The binder covered a surface of small ribosomal subunit protein bS20 from Bradymonas sediminis made up of arginine-rich helices and a short, nonpolar loop.

Target sequence: MVPTHDSAKKRVRQNAKRRLRNKDIRTRLTNCARSFEKTLAEGDIDAASTAAAKVESVYNRAVSKGVIPKARAARKISRVNQRLNAAKNA

Starting design, a helical minibinder of 71 residues: PPLTEDERALLRRARRVVRKFRRRARRTGDPEALRRVRAGYRLIRKIAAGKATDPEQDRLEFEVWDMLKED

The predicted pose of the binder on its target:
């Protein structure tokens, strides 16, 4: 049986909808990571600590929603915490 | 600087997934799909060269995830 043209169009439309629904999560990931980098570069350790906690929260939520692999989130969180600790001890 | 293990893992996954997605994109001729393939390879090359930022690596993770779900 050959798949119909309508079935292929439905899959494309559903995929586009999924990408749009995931955009908010991707924006949150981008924003929290940028905020951590900015506060760390400014030397504001208290703000960087708050931003690092936000990175952890947002990445773990993305894992729970299936948007990002667990191993990727864990490595990102680990790197963020290592950089924060290095900045605290400088 | 040497690539980290998570960067190497991302590259292995991304190369496999983007290559499979490219075959489908070529079969359909979908200009948007072909554009996504080119963007994916651009990020792969940048990561392999050790020049990709964390946001660029995240962007490739999201694209690989979307391509897998569309498969």
């Amino acid at each position: 049986m050959v798949p119909t043209h309508d079935s292929a169009k439905k899959r494309v439309r559903q995929n586009a909808k999924r990408r749009l629904r995931n955009k908010d999560i991707r924006t949150r990931l981008t924003n929290c990571a940028r905020s951590f980098e900015k506060t760390l570069a400014e030397g504001d350790i208290d703000a960087a600590s708050t931003a690092a906690a936000k990175v952890e929260s947002v990445y773990n939520r993305a894992v729970s929603k299936g948007v990002i692999p667990k191993a990727r989130a864990a490595r990102k969180i680990s790197r963020v915490n290592q950089r924060l600790n290095a900045a605290k001890n400088a | 600087p040497p690539l980290t293990e998570d960067e190497r893992a991302l590259l292995r996954r991304a190369r496999r997934v983007v290559r499979k997605f490219r075959r489908r994109a070529r079969r359909t001729g979908d200009p948007e799909a072909l554009r996504r393939v080119r963007a994916g390879y651009r990020l792969i090359r940048k990561i392999a060269a050790g020049k990709a930022t964390d946001p660029e690596q995240d962007r490739l993770e999201f694209e690989v995830w979307d391509m897998l779900k569309e498969d």

All structures and binding effects below were predicted rather than measured, and experiments might show otherwise.

## Trial 1

Binder Asp6 to Gln and Glu70 to Tyr were tried together. Asp6 had formed salt bridges with target Arg72 and Arg75, while Glu70 had touched target Asn15 and paired with Arg19. The modelled interaction got weaker, and the starting design remained the current lead. No reliable pose emerged, but removing acids facing a basic surface may have cost attraction.

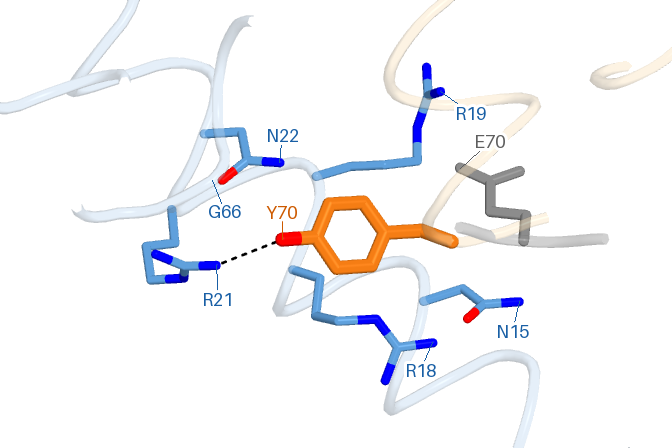
Glu70 to Tyr near target Asn15, Arg18 and Arg19, with the old side chain gray, the new one orange and target residues blue. These views use one predicted model apiece and draw its polar contacts as dashes; only those that persist from model to model count as bonds in the text.

## Trial 2

Glu61 to Asp shortened a side chain in binder helix 3 that had rested against target Ile68, Pro69 and Arg72. The variant was expected to be a weaker binder and was dropped. Its placement was uncertain; since charge was preserved, glutamate's reach or greater helix propensity probably mattered.

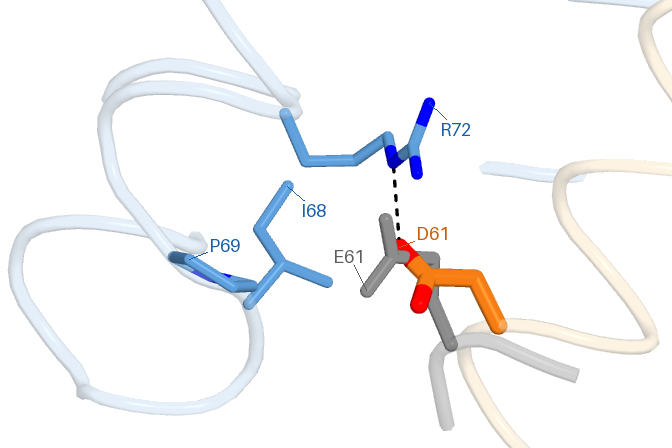
Glu61 to Asp beside target Ile68, Pro69 and Arg72.

## Trial 3

Binder Asp6 to Glu accompanied Trp65 to Met. Asp6 had paired with target Arg72 and Arg75; Trp65 had covered target Gly66 and Val67, hydrogen bonding to the Gly66 backbone. The modelled interaction got stronger, and both replacements were kept.

Glu6 additionally reached target Arg79, and Met65 lay along the target loop from Gly66 to Pro69. Binder Asp54 gained a salt bridge to target Arg72, and binder Lys69 a hydrogen bond to the target Gly66 backbone. The longer acid, the flexible nonpolar side chain or both may have helped.

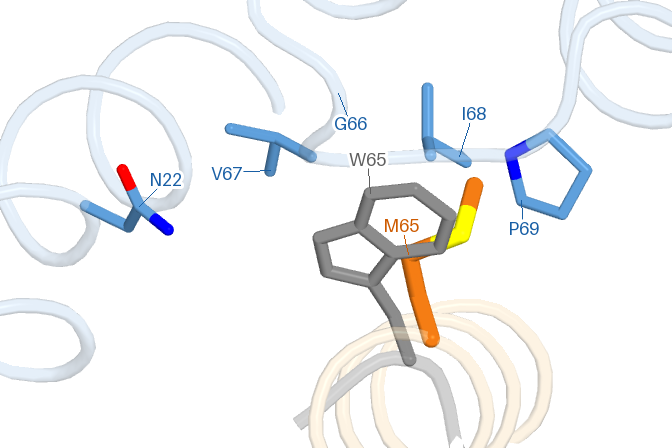
Trp65 to Met against target Gly66, Val67, Ile68 and Pro69.

## Trial 4

Binder Glu70 to Tyr was tried alone, removing an acid that had touched target Asn15 and paired with Arg18 and Arg19. Predicted binding was essentially unchanged, and the current lead stood. Tyr70 kept only the Asn15 contact. Binder Asp66 took over from binder Glu32 in pairing with target Arg19, and binder Arg59 approached the like-charged target Arg26. The salt bridges of Glu70 thus seemed dispensable, perhaps because nearby charges could rearrange.

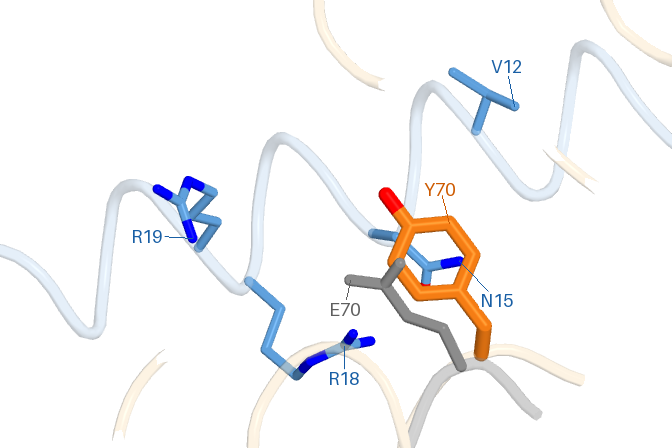
Glu70 to Tyr beside target Asn15, Arg18 and Arg19.

## Trial 5

Met65 to Arg changed the binder residue lying along target Gly66 to Pro69. This design was expected to be a much weaker binder and was discarded. It could not be placed reliably, plausibly because a charged group suited neither the nonpolar loop nor its basic surroundings.

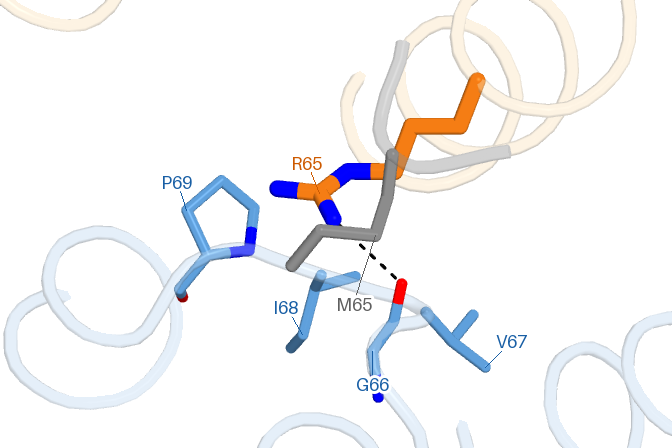
Met65 to Arg at the target loop from Gly66 to Pro69.

## Trial 6

Binder Asp30 to Arg was combined with Met65 to Arg. Asp30, in a loop, had made no lasting target contact, whereas Met65 had covered the target loop. The modelled interaction got much weaker, and neither replacement was kept. No dependable pose was found. Arg65 alone had done similar harm, so the effect of Arg30 remained unclear.

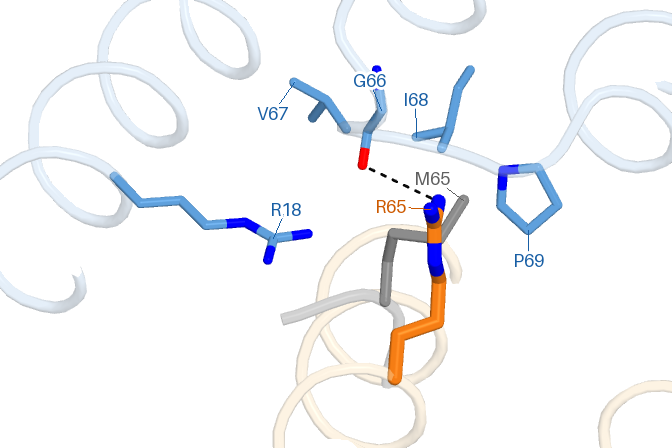
Met65 to Arg with target Arg18 and Gly66 to Pro69.

## Trial 7

Phe62 to Tyr added a hydroxyl to a ring in binder helix 3 that had nestled among target Arg26, Leu29, Val67 and Ile68. Expected to be a stronger binder, the variant became the current lead. Tyr62 retained those neighbours and added a backbone-mediated hydrogen bond with target Arg26, while binder Asp58 gained a salt bridge to target Lys76. Tyrosine probably suited a nonpolar patch with a polar rim.

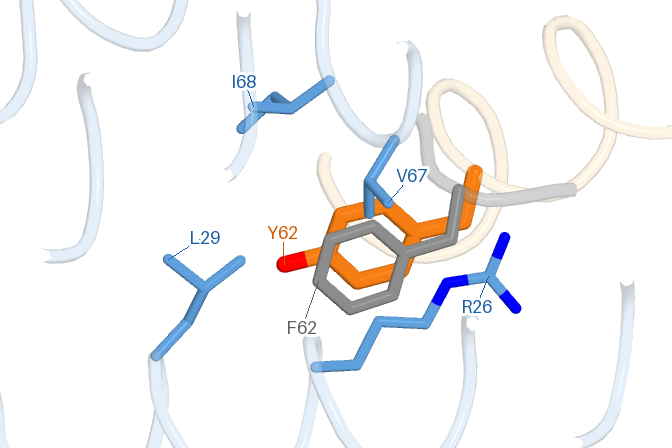
Phe62 to Tyr among target Arg26, Leu29, Val67 and Ile68.

## Trial 8

The binder received Arg13 to Pro, Asp58 to Leu and Glu61 to Ile. Arg13 had grazed target Pro69, Asp58 had paired with target Arg72 and Lys76, and Glu61 had leaned on target Pro69 and Arg72. The modelled interaction became far weaker, and the set was rejected. The pose was unresolved. Proline may have disrupted helix 1, and the lost acids may have reduced attraction, but these effects were not separated.

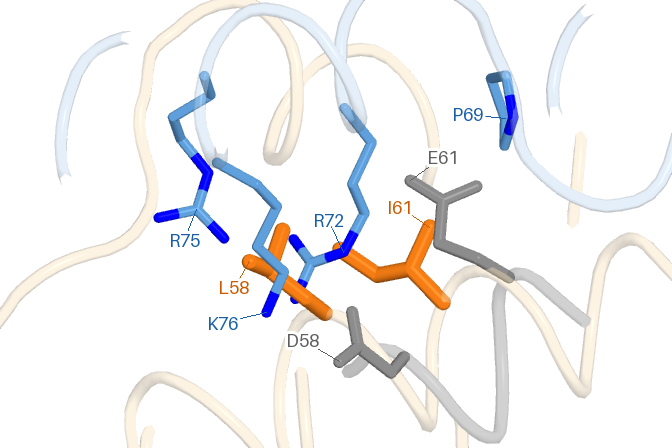
Asp58 to Leu and Glu61 to Ile, overlaid on the earlier pose, near target Pro69, Arg72 and Lys76.

## Trial 9

Binder Arg36 to Leu, Asp54 to Leu and Gln57 to Asn came together. Arg36, in helix 2, had lain against the like-charged target Arg19. Asp54 had paired with target Arg72, Arg75 and Lys76, and both it and Gln57 had hydrogen bonded with Arg72. A much weaker binder was predicted, so the current lead stayed. No trustworthy placement resulted; losing polar contacts around target Arg72 may have outweighed any relief of repulsion.

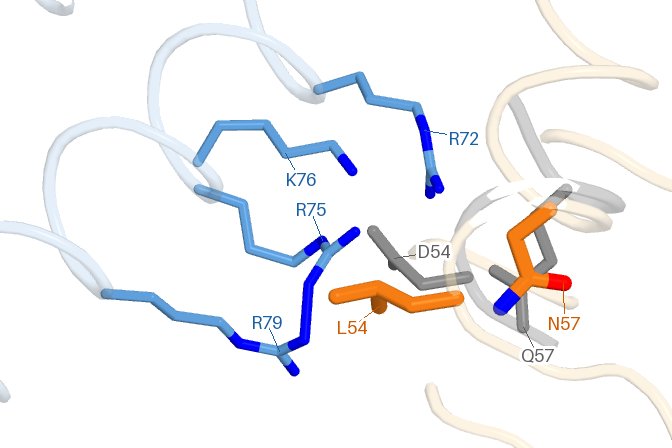
Asp54 to Leu and Gln57 to Asn, overlaid on the earlier pose, near target Arg72, Arg75 and Lys76.

## Trial 10

Binder Arg36 to Val was paired with Tyr62 to Val. Arg36 had adjoined target Arg19, and Tyr62 had occupied the patch around target Leu29 and Ile68. The modelled interaction weakened greatly, and both were dropped. The new contacts were uncertain. Valine was perhaps too short to substitute for the ring, and it is a poor helix former at either position.

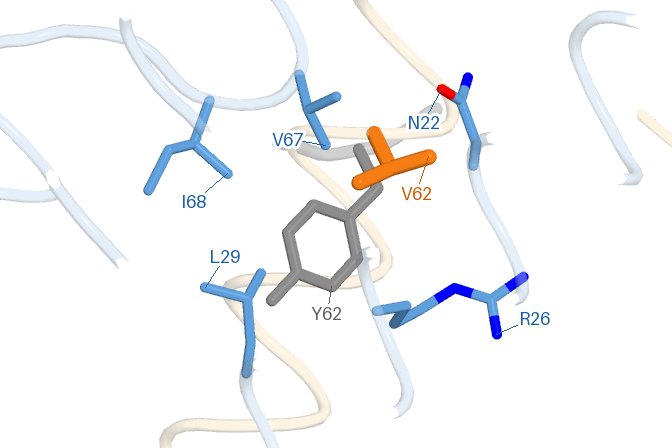
Tyr62 to Val facing target Arg26, Leu29, Val67 and Ile68.

## Trial 11

Met65 to Phe and Lys69 to Phe put rings on successive turns of binder helix 3. Met65 had followed the target loop, and Lys69 had touched target Arg18 and Gly66. The variant was expected to be a far weaker binder and was set aside. It had no well-defined pose, possibly because rigid rings fitted less readily than flexible chains.

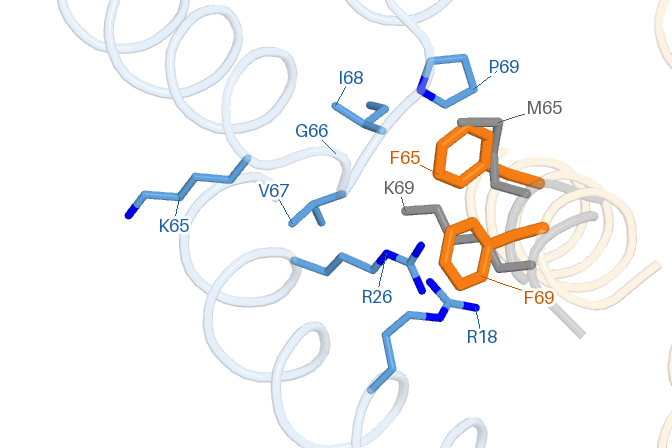
Met65 to Phe and Lys69 to Phe near target Arg18 and Lys65 to Pro69.

## Trial 12

Tyr62 to Arg replaced the binder ring that had contacted target Arg26, Leu29, Val67 and Ile68. The modelled interaction got much weaker, and tyrosine was retained. No convincing pose emerged. A positive charge was probably unwelcome among nonpolar residues and next to target Arg26.

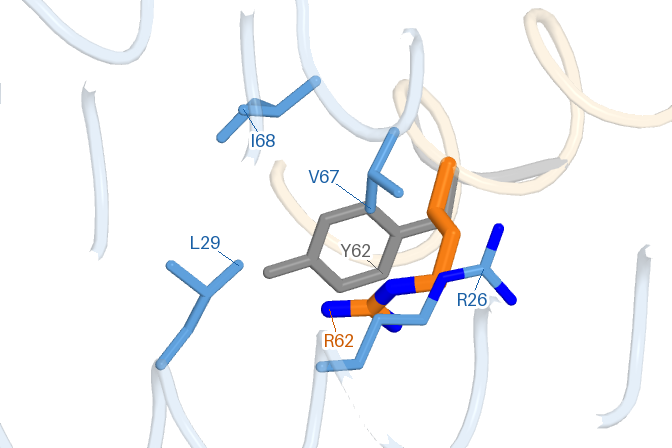
Tyr62 to Arg, overlaid on the earlier pose, among target Arg26, Leu29, Val67 and Ile68.

## Trial 13

Binder Ala9 to Glu was made with Lys69 to Gln. Ala9, in helix 1, had lacked a persistent target contact; Lys69 had rested on target Arg18 and Gly66. The result was expected to be a stronger binder and became the current lead.

Gln69 still touched target Arg18 and hydrogen bonded to target Asn22 and the Gly66 backbone, while Glu9 found no regular partner. The amide's bonds may have helped, as may the shift toward negative charge from both replacements.

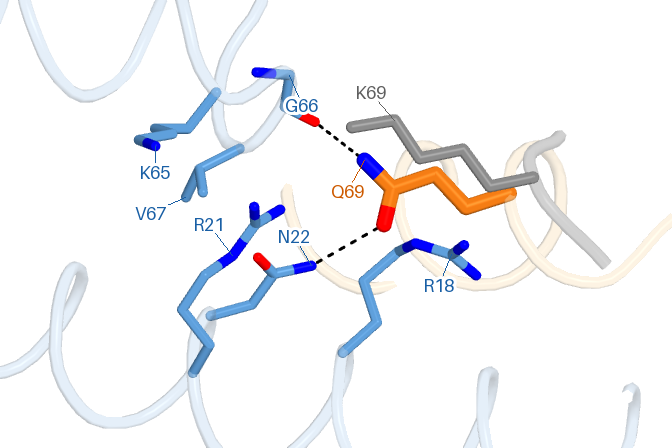
Lys69 to Gln beside target Arg18, Asn22 and Gly66.

## Trial 14

The binder replacements were Leu10 to Val, Asp54 to Glu and Asp71 to Met. Only Asp54 had consistently engaged the target, pairing with its Arg72, Arg75 and Lys76 and making a backbone hydrogen bond with Arg72. The modelled interaction grew stronger, and all were carried forward.

Glu54 kept the hydrogen bond but paired with target Arg79 instead. Val10 brushed target Arg72, and the terminal Met71 made no lasting contact. Binder Glu9 now paired with target Arg75 and binder Arg13 settled against target Pro69, although binder Asp58 lost target Lys76. Helix 1 may have seated better, but no single replacement could be credited.

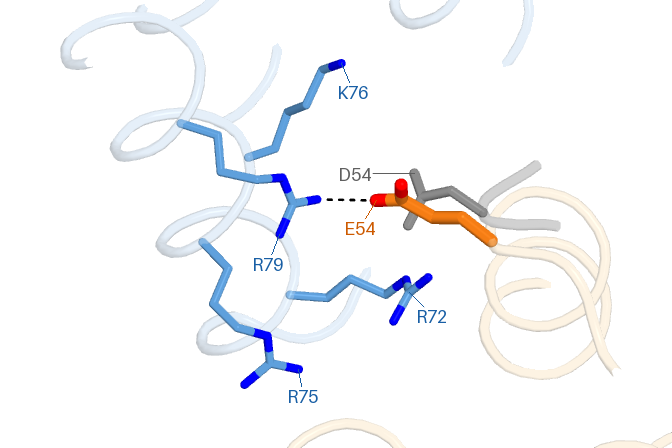
Asp54 to Glu near target Arg72, Arg75, Lys76 and Arg79.

## Trial 15

Binder Val10 to Leu was combined with Asp66 to Pro. Val10 had lightly touched target Arg72; Asp66 had hydrogen bonded to target Asn22 and paired with Arg26. The design was expected to be a much weaker binder and was not adopted. Its pose was undetermined. Proline, which removed an acid and could distort helix 3, was the likelier cause, though it was not tested alone.

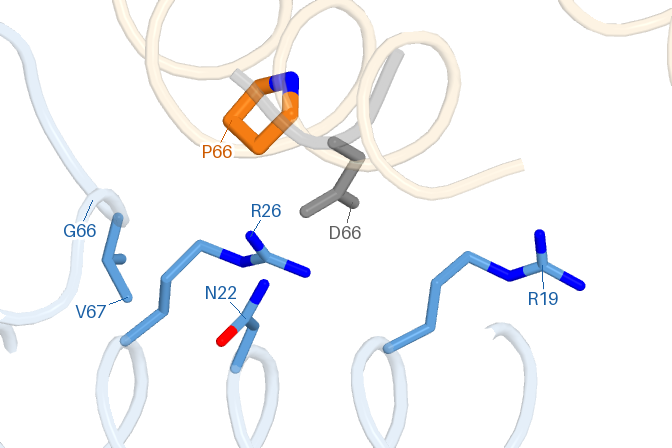
Asp66 to Pro, overlaid on the earlier pose, near target Asn22 and Arg26.

## Trial 16

Binder Met65 to Phe was tried alone, at the position spanning target Gly66 to Pro69. The modelled interaction got far weaker, so methionine stayed. Phe65 touched the same loop residues, but binder Glu9 and Arg13 lost their contacts with target Arg75 and Pro69. Binder Glu54 lost its hydrogen bond with target Arg72 while gaining a salt bridge to target Lys76. The local contacts did not explain the result; the bulkier ring may have shifted the binder.

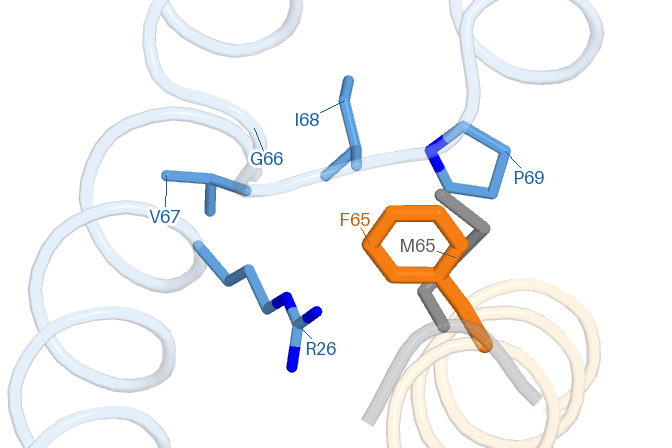
Met65 to Phe beside target Arg26 and Gly66 to Pro69.

## The resulting design

The best design came from trial 14 and was expected to be a much stronger binder than the start. It carried Asp6 to Glu, Ala9 to Glu, Leu10 to Val, Asp54 to Glu, Phe62 to Tyr, Trp65 to Met, Lys69 to Gln and Asp71 to Met.

Final sequence: PPLTEEEREVLRRARRVVRKFRRRARRTGDPEALRRVRAGYRLIRKIAAGKATEPEQDRLEYEVMDMLQEM

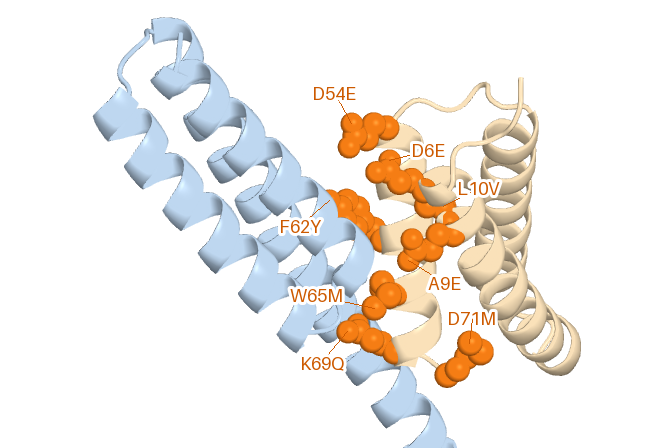
The final complex, with the target pale blue, the binder pale orange and side chains that differ from the start as orange spheres.

The predictions favored an interface carried by binder helix 3, with a largely nonpolar centre: tyrosine at position 62 against target Arg26, Leu29 and Ile68, and flexible methionine at 65 along the target loop. Around this, the favored designs had acids at binder positions 6, 9, 54 and 58 facing target Arg72, Arg75 and Arg79, and glutamate rather than aspartate at 61. Binder Gln57, Asp66 and Gln69 supplied hydrogen bonds, while position 70 tolerated tyrosine. The predictions disfavored arginine at 62 or 65 and phenylalanine at 65, along with combinations that shrank residue 62, put proline into a helix or exchanged the acids around target Arg72 for nonpolar side chains.